Biochemist: How does a binder cover a patch of hydrophobic side chains when charged residues lie right beside it? That is the problem posed by this largely helical site on a DUF4224 domain-containing protein from Pandoraea. Our binder is a nanobody, and numbering is sequential along each chain.

The target: MSLLVTPIFLTKDEIREMTGRVRYKSQALVLSALGIEHKVRPDGSMLVLRAHVEQSLGGVTKTQTRQRVYEIDRSTL

The starting nanobody: QVQLQESGGGLVQPGGSLRLSCAASGSIESLLGLGWYRQPPGKQREWVATILGYRYIVYADSVKGRFAISRDNAKNTVYLQMNDLKPEDTAVYYCNAEDFDGQSWGQGTQVTVSS

In silico complex, binder last:
Amino acid sequence: MSLLVTPIFLTKDEIREMTGRVRYKSQALVLSALGIEHKVRPDGSMLVLRAHVEQSLGGVTKTQTRQRVYEIDRSTL
Amino acid sequence: QVQLQESGGGLVQPGGSLRLSCAASGSIESLLGLGWYRQPPGKQREWVATILGYRYIVYADSVKGRFAISRDNAKNTVYLQMNDLKPEDTAVYYCNAEDFDGQSWGQGTQVTVSS
């Protein structure tokens, strides 16, 4: 509740939500198809920088590195 | 690949609201990504908002708190609710869908914010 800091890496729950997949290999396939850079942790889970998600989505301009997911608006929770 | 058709654009005064719709020719539930992009007059296309996977939603900073993306899987439709519109929101808005086979784009709908 007091945590307003956005982690630099996506959480395992966020990766499940973002990919719509539970299995690690399936998550990797979705990330690759979306063009989202990722690495595999020793436990098989995905390591994804939050900034890379934004970069992939905004592939037309250099503003990708300045765009961040900050959802402070209660209407989207 | 799914076919997409945008609607709901128009002329609106600053501070006004519009809701854009994007009708898909088939199921959107299993698509990898659904989103909105826009191209302002004389500028390159820019990203607006995207739904990835189940419910992972990301907005461009310029529209956070004013725009809301949503979808209705039963109607195979994606929405963009645009509130507190500003002249700089004037653009052609494009719907985008991505699956393993690639991306699909709509033809665009014009939004003009002017007094």
């Amino acid at each position: 509740m007091s945590l307003l800091v956005t982690p630099i890496f996506l959480t395992k729950d966020e990766i499940r939500e973002m990919t719509g997949r539970v299995r690690y290999k399936s998550q990797a396939l979705v990330l690759s198809a979306l063009g989202i850079e990722h690495k595999v942790r020793p436990d098989g889970s995905m390591l994804v920088l939050r900034a890379h998600v934004e970069q992939s989505l905004g592939g037309v301009t250099k503003t990708q590195t300045r765009q961040r997911v900050y959802e402070i608006d209660r209407s989207t929770l | 690949q799914v076919q997409l058709q945008e609607s709901g654009g128009g002329l609106v005064q600053p501070g006004g609201s519009l809701r854009l719709s994007c009708a898909a020719s088939g199921s959107i539930e299993s698509l990898l990504g659904l989103g909105w992009y826009r191209q302002p007059p004389g500028k390159q296309r820019e990203w607006v908002a995207t739904i990835l996977g189940y419910r992972y939603i990301v907005y461009a900073d310029s529209v956070k708190g004013r725009f809301a993306i949503s979808r209705d899987n039963a109607k195979n439709t994606v929405y963009l609710q645009m509130n507190d519109l500003k002249p700089e929101d004037t653009a052609v808005y494009y719907c985008n869908a991505e699956d393993f086979d690639g991306q699909s784009w709509g033809q665009g709908t014009q939004v003009t914010v002017s007094s």

Structural biologist: Every structure and every verdict on binding here is computed, not measured. In the starting model, the nanobody's CDR2 lies against the target's Glu14, Glu17 and Met18, while CDR1 and CDR3 meet the helix bearing Val30 and Leu34. Framework residues cover the target's Leu57.

Biochemist: We mutate only the nanobody, comparing each mutant with the best design so far. What does Leu52Asn do in CDR2?

Structural biologist: It is predicted to destabilize the complex severely. Leucine rests against the target's Met18 and Leu34, whereas the mutant cannot be placed reliably. A polar amide probably gains too little there to pay for shedding its water.

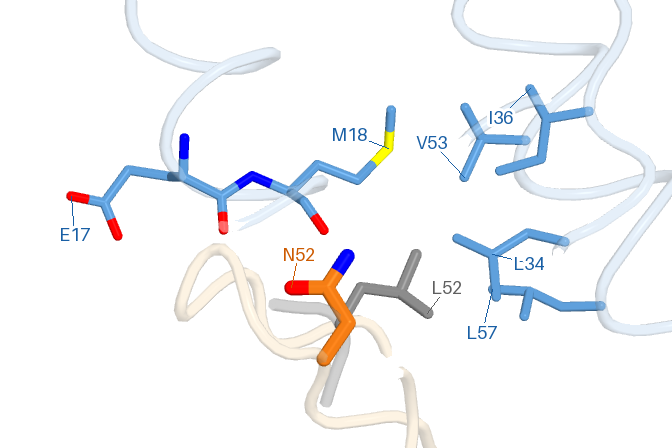
Leu52Asn overlaid on the earlier pose near target Met18 and Leu34, with the old side chain gray, the new one orange and target residues blue. Only one of the repeated predictions is pictured each time, with dashes for its possible hydrogen bonds; the discussion ignores those that don't recur across predictions.

Biochemist: And Leu52Lys, with Glu98Gln in CDR3?

Structural biologist: The calculation strongly disfavors the pair. Both original residues touch the target's Leu34, and again no trustworthy pose emerges. Burying lysine's charge is a plausible cause, though the mutations are not separated.

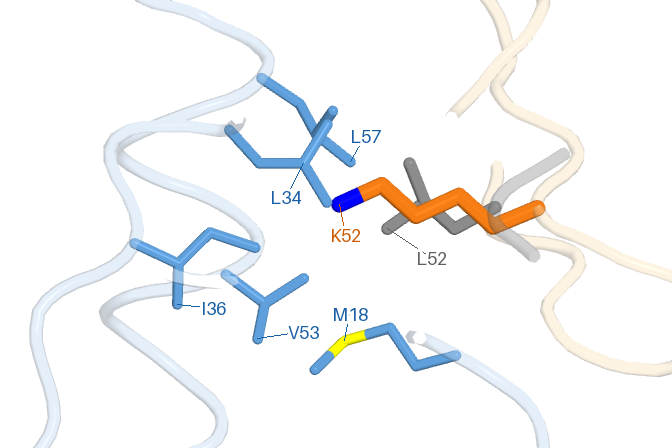
Leu52Lys overlaid on the earlier pose near target Met18, Leu34 and Ile36.

Biochemist: What about Leu52Gln with Val58Asp?

Structural biologist: Predicted binding is greatly reduced, with no dependable pose. Besides making position 52 polar, this puts an acid where valine meets the target's Glu54 and Leu57. Either change could be costly, and we keep the starting design.

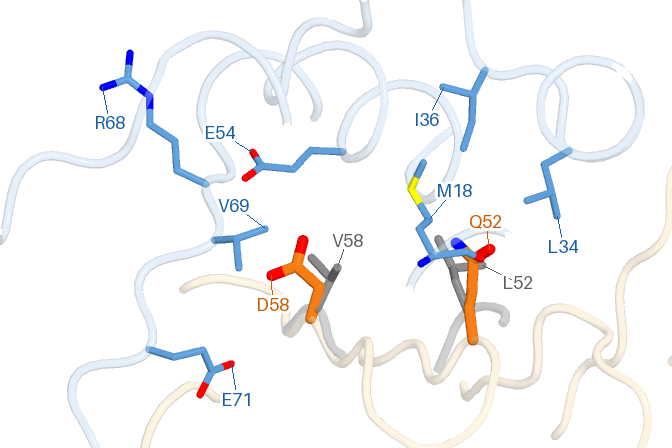
Leu52Gln and Val58Asp overlaid on the earlier pose, with target Met18, Leu34 and Glu54.

Biochemist: How does Tyr54Lys fare alongside Glu98Gly?

Structural biologist: The modelled interaction gets weaker. Tyrosine contacts the target's Glu17 and Gly20 and hydrogen-bonds to their backbones, while lysine only grazes Glu17. Glycine gives up the Leu34 contact and the binder shifts, so the blame cannot be assigned.

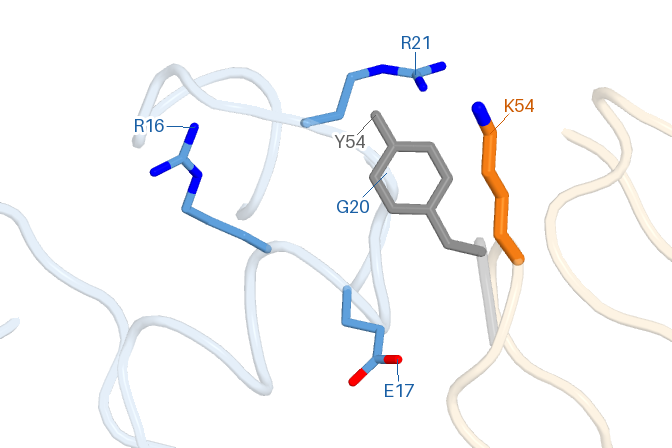
Tyr54Lys beside target Glu17 and Gly20.

Biochemist: What happens with Gly33Ser in CDR1?

Structural biologist: It is predicted to stabilize the complex, and becomes the best design so far. Glycine makes no lasting contact, whereas serine brushes the target's Leu34 and Lys62, although the binder's Tyr54 lets go of Gly20. Such light contacts explain little; serine may also restrain the backbone.

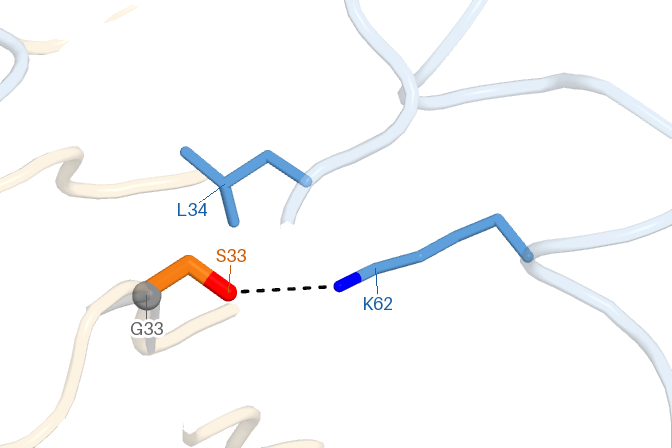
Gly33Ser near target Leu34 and Lys62, with the old binder overlaid on the new pose.

Biochemist: Now add Ser30Asp and Glu98Lys.

Structural biologist: Predicted binding is improved, and both are carried forward. Position 30 has no regular partner before or after. Lys98 touches the target's Leu34 more lightly than glutamate does and forfeits a salt bridge to its Lys62, which the binder's Tyr37 and Gln103 also leave. The contacts do not explain the gain, and neither mutation can claim it alone.

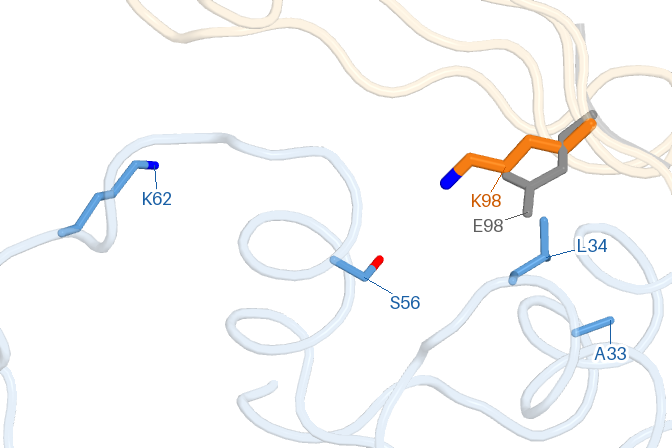
Glu98Lys among target Ala33, Leu34 and Lys62.

Biochemist: What does Leu52Phe do?

Structural biologist: Predicted binding is essentially unchanged, so leucine stays. The ring retains the target's Met18 and Leu34 and reaches Ile36, Val53 and Leu57. Losses elsewhere may offset that, including the binder's Arg55 contact with Glu17 and its Tyr56 hydrogen bond to Glu14.

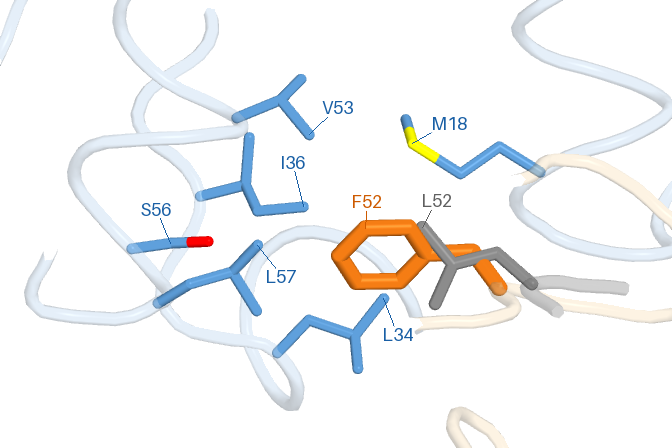
Leu52Phe among target Met18, Leu34, Ile36, Val53 and Leu57.

Biochemist: And Val58Ala?

Structural biologist: That is computed to be unfavorable. Valine skims the target's Glu54 and Leu57, and alanine only Leu57. CDR2 gains some contacts, but Arg55 and Tyr56 lose their packing with the target's Glu17, and the hydrogen bond to Glu14 goes. Valine may help seat its neighbors.

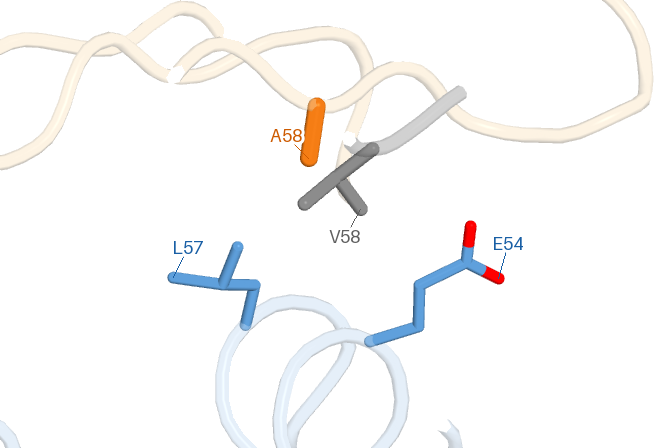
Val58Ala next to target Glu54 and Leu57.

Biochemist: What about Leu31Met in CDR1?

Structural biologist: The calculation is indifferent, and we retain leucine. Neither side chain consistently meets the target, so exchanging one hydrophobe for another probably matters little.

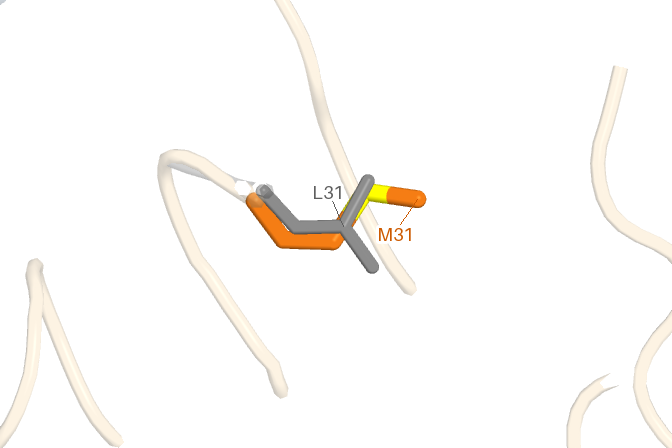
Leu31Met, with the old binder overlaid on the new pose and no target residue close enough to draw.

Biochemist: Suppose we combine Tyr54Phe and Tyr56Trp.

Structural biologist: The modelled interaction gets much weaker. Phe54 engages the target's Glu17 and Gly20 more fully than the tyrosine it replaces. Trp56 reaches Leu10, but loses Tyr56's contact with Glu17 and its hydrogen bond to Glu14. I suspect position 56, though this pair cannot prove it.

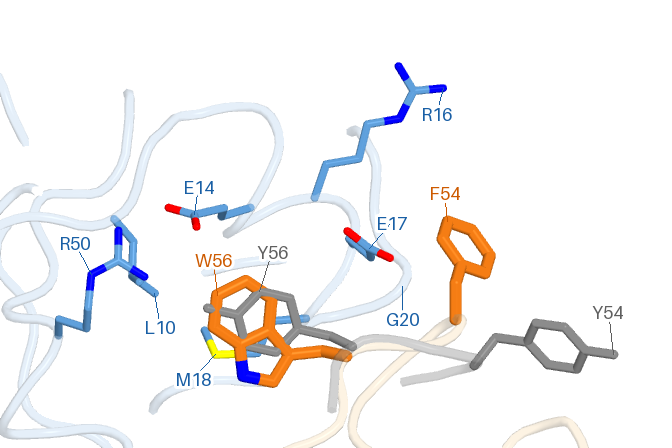
Tyr54Phe and Tyr56Trp near target Leu10, Glu14, Glu17 and Met18.

Biochemist: And Tyr56Ile alone?

Structural biologist: It is strongly disfavored by the calculation. Isoleucine still meets the target's Glu14, Glu17 and Met18, but cannot hydrogen-bond to Glu14, and the binder moves. Hydrophobic contact alone seems a poor substitute for a flat ring tipped with a hydroxyl.

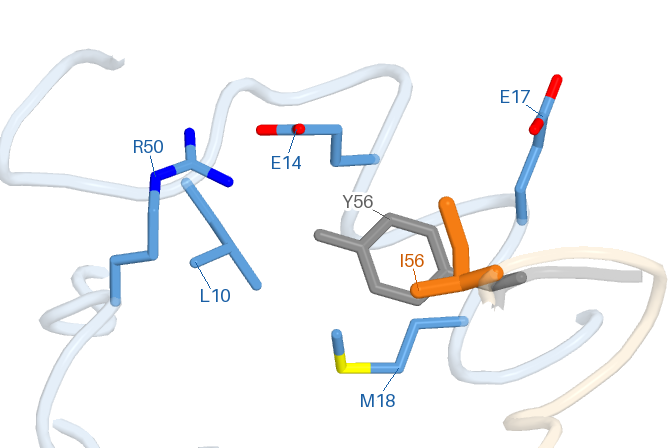
Tyr56Ile beside target Glu14, Glu17 and Met18.

Biochemist: What comes of Leu52Phe together with Tyr54Gln?

Structural biologist: The pair is favored by the calculation and gives the best design so far. Phenylalanine again extends to the target's Ile36, Val53 and Leu57, this time without costing the Tyr56 hydrogen bond. Gln54 drops tyrosine's faint contact with Glu17. Since Leu52Phe alone is neutral, glutamine evidently contributes, perhaps by letting the loop accommodate the ring.

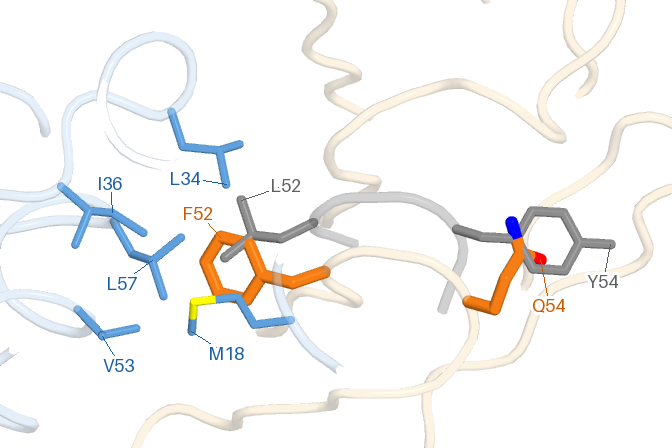
The Leu52Phe and Tyr54Gln mutant, with target Met18, Leu34, Ile36, Val53 and Leu57.

Biochemist: How about Arg55Pro with Phe100Tyr in CDR3?

Structural biologist: Predicted binding is reduced. Proline removes arginine's salt bridge to the target's Glu17, and Tyr100 keeps Val30 and Ala33 but loses Leu29. The binder also shifts, bringing its Asp61 near the target's Glu54, a potentially repulsive pairing.

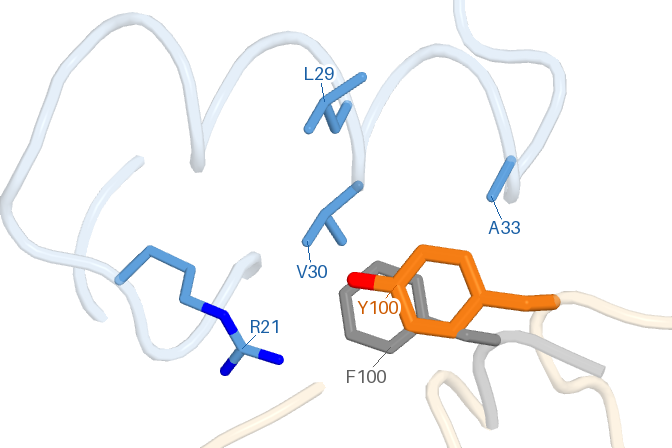
Phe100Tyr in the double mutant, near target Leu29, Val30 and Ala33.

Biochemist: What does Phe100Tyr do by itself?

Structural biologist: It leaves the modelled interaction about the same, and is not kept. Tyrosine trades the target's Leu29 for a hydrogen bond to Arg21. That points to Arg55Pro as the previous mutant's liability, through the missing salt bridge or proline's backbone constraint.

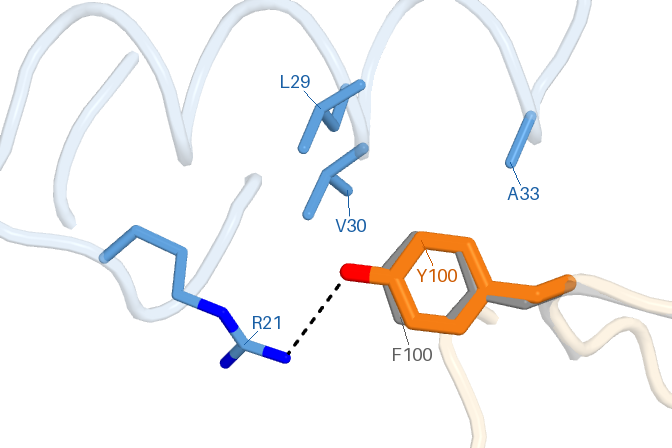
Phe100Tyr with target Arg21, Leu29, Val30 and Ala33.

Biochemist: What about Leu32Glu in CDR1 and Asp99Tyr in CDR3?

Structural biologist: Together they are computed to be highly unfavorable. Glu32 keeps leucine's partners, the target's Val30 and Leu34, and even adds a salt bridge to Arg21. That may not repay desolvating a carboxylate against hydrophobic residues. Position 99 stays off the target either way, but could affect its loop.

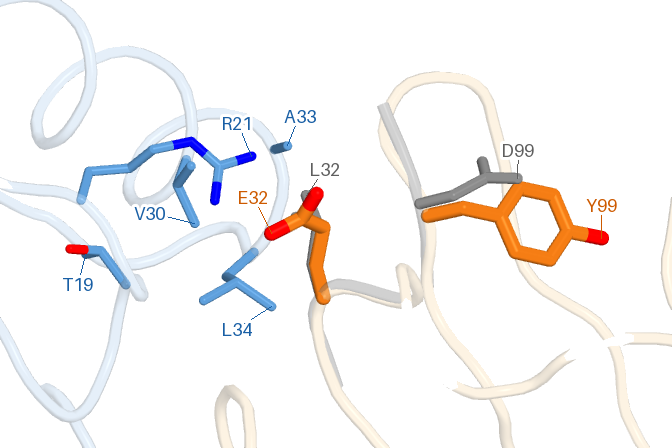
The Leu32Glu and Asp99Tyr mutant near target Arg21, Val30 and Leu34.

Biochemist: And Phe100Trp?

Structural biologist: Predicted binding hardly changes, so phenylalanine remains. Tryptophan covers the same target residues, Leu29, Val30 and Ala33, while the pose adjusts and the binder's Leu32 loses Val30. This spot seems to accept different aromatics without rewarding size.

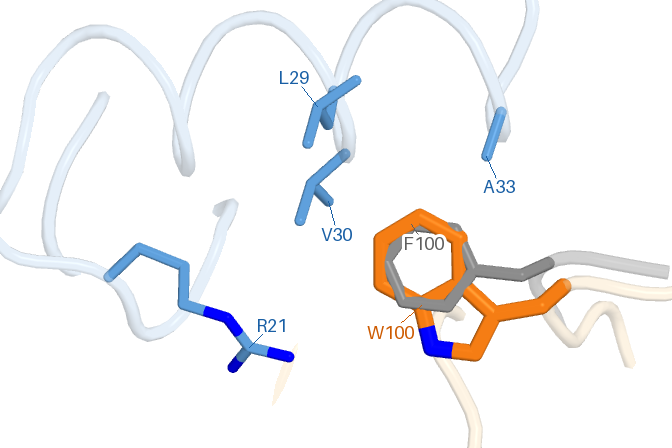
Phe100Trp against target Leu29, Val30 and Ala33.

Biochemist: What happens with Phe52Trp and Tyr56Phe?

Structural biologist: They are predicted to destabilize the complex substantially. Both rings keep their packing partners, but Phe56 has no hydroxyl for the target's Glu14. The binder is displaced, and its Tyr37 loses a hydrogen bond to the target's Leu57 backbone. Crowding at 52, the missing hydroxyl, or both could be responsible.

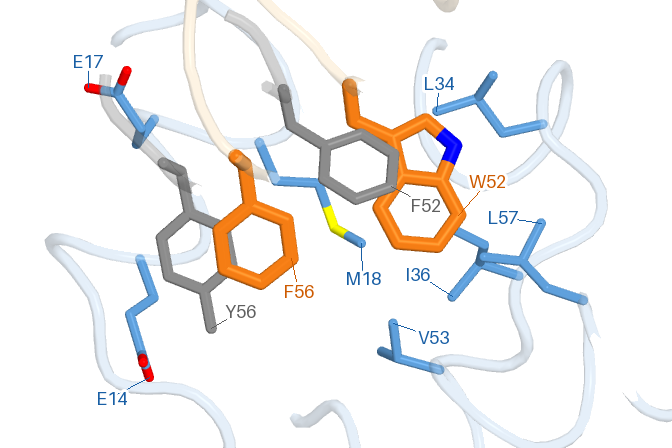
Phe52Trp and Tyr56Phe with target Glu14, Met18, Leu34 and Leu57.

Biochemist: How does Leu32Arg fare with Ser33Thr?

Structural biologist: The modelled interaction weakens sharply. Arginine abandons the target's Val30 and Leu34 and sits near its Arg21, while threonine, like serine, just brushes Leu34. The pose changes, breaking hydrogen bonds from the binder's Gly53 to Met18 and Tyr56 to Glu14. Lost packing and charge repulsion are likely culprits, though threonine is not cleared.

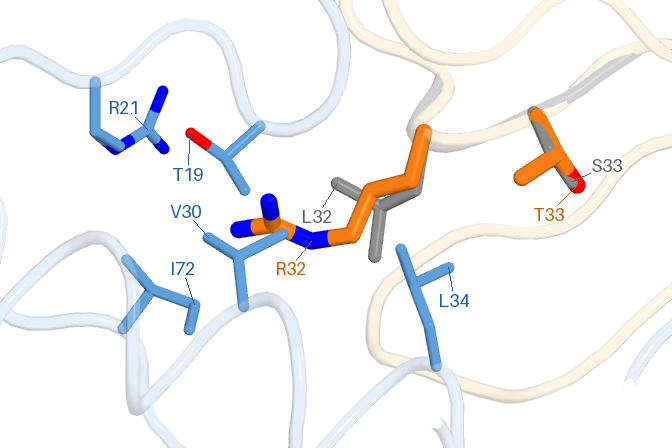
Leu32Arg and Ser33Thr near target Arg21, Val30 and Leu34, with the old binder overlaid on the new pose.

Biochemist: And Leu32Asp with Tyr56Trp?

Structural biologist: The calculation heavily disfavors them. Aspartate puts a charge against the target's Val30 and Leu34 in place of leucine. Tryptophan adds contacts with Leu10 and Val53 but loses the Glu14 hydrogen bond. Both changes echo earlier unfavorable mutants, and their costs cannot be separated.

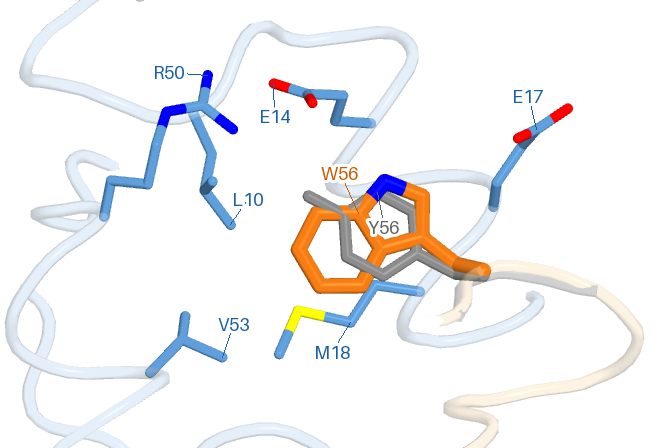
Tyr56Trp among target Leu10, Glu14, Glu17, Met18 and Val53.

Biochemist: Which design is best overall?

Structural biologist: The one carrying Ser30Asp, Gly33Ser, Leu52Phe, Tyr54Gln and Glu98Lys. Its predicted binding is much better than the starting design's, and its interface is modelled with confidence.

Its sequence: QVQLQESGGGLVQPGGSLRLSCAASGSIEDLLSLGWYRQPPGKQREWVATIFGQRYIVYADSVKGRFAISRDNAKNTVYLQMNDLKPEDTAVYYCNAKDFDGQSWGQGTQVTVSS

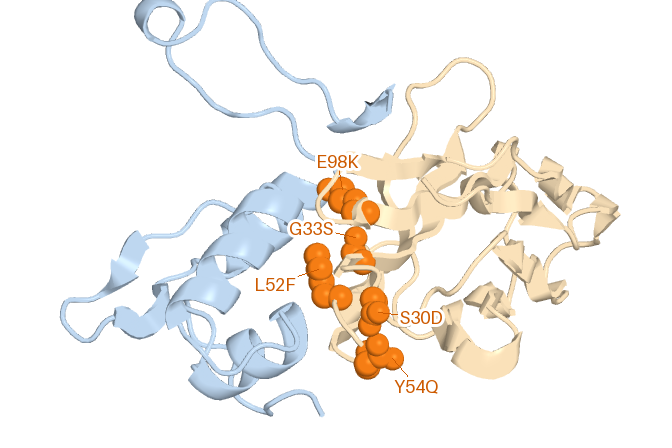
The final complex, with the target pale blue, the binder pale orange and side chains differing from the start as orange spheres.

Biochemist: So what does this target want from a binder?

Structural biologist: The predictions favor a hydrophobic center. Binder position 52 takes leucine or, better when paired with Gln54, phenylalanine, which spans the target's Met18, Leu34, Ile36, Val53 and Leu57. The binder's Leu32 covers the target's Val30 and Leu34, and an aromatic at 100 covers Val30 and Ala33. Framework residues Tyr37 and Trp47, with Thr50 of CDR2, hold the target's Leu57.

At the acidic edge, they favor the binder's Tyr56 hydrogen-bonded to Glu14 and its Arg55 paired with Glu17, alongside a backbone hydrogen bond from Gly53 to Met18. Serine is preferred to glycine at 33, and valine to alanine at 58.

They argue against polar or charged residues at 52, replacing Tyr56, proline at 55 and either charge at 32, although the evidence at 32 comes entirely from double mutants. An extra contact or salt bridge does not by itself improve predicted binding.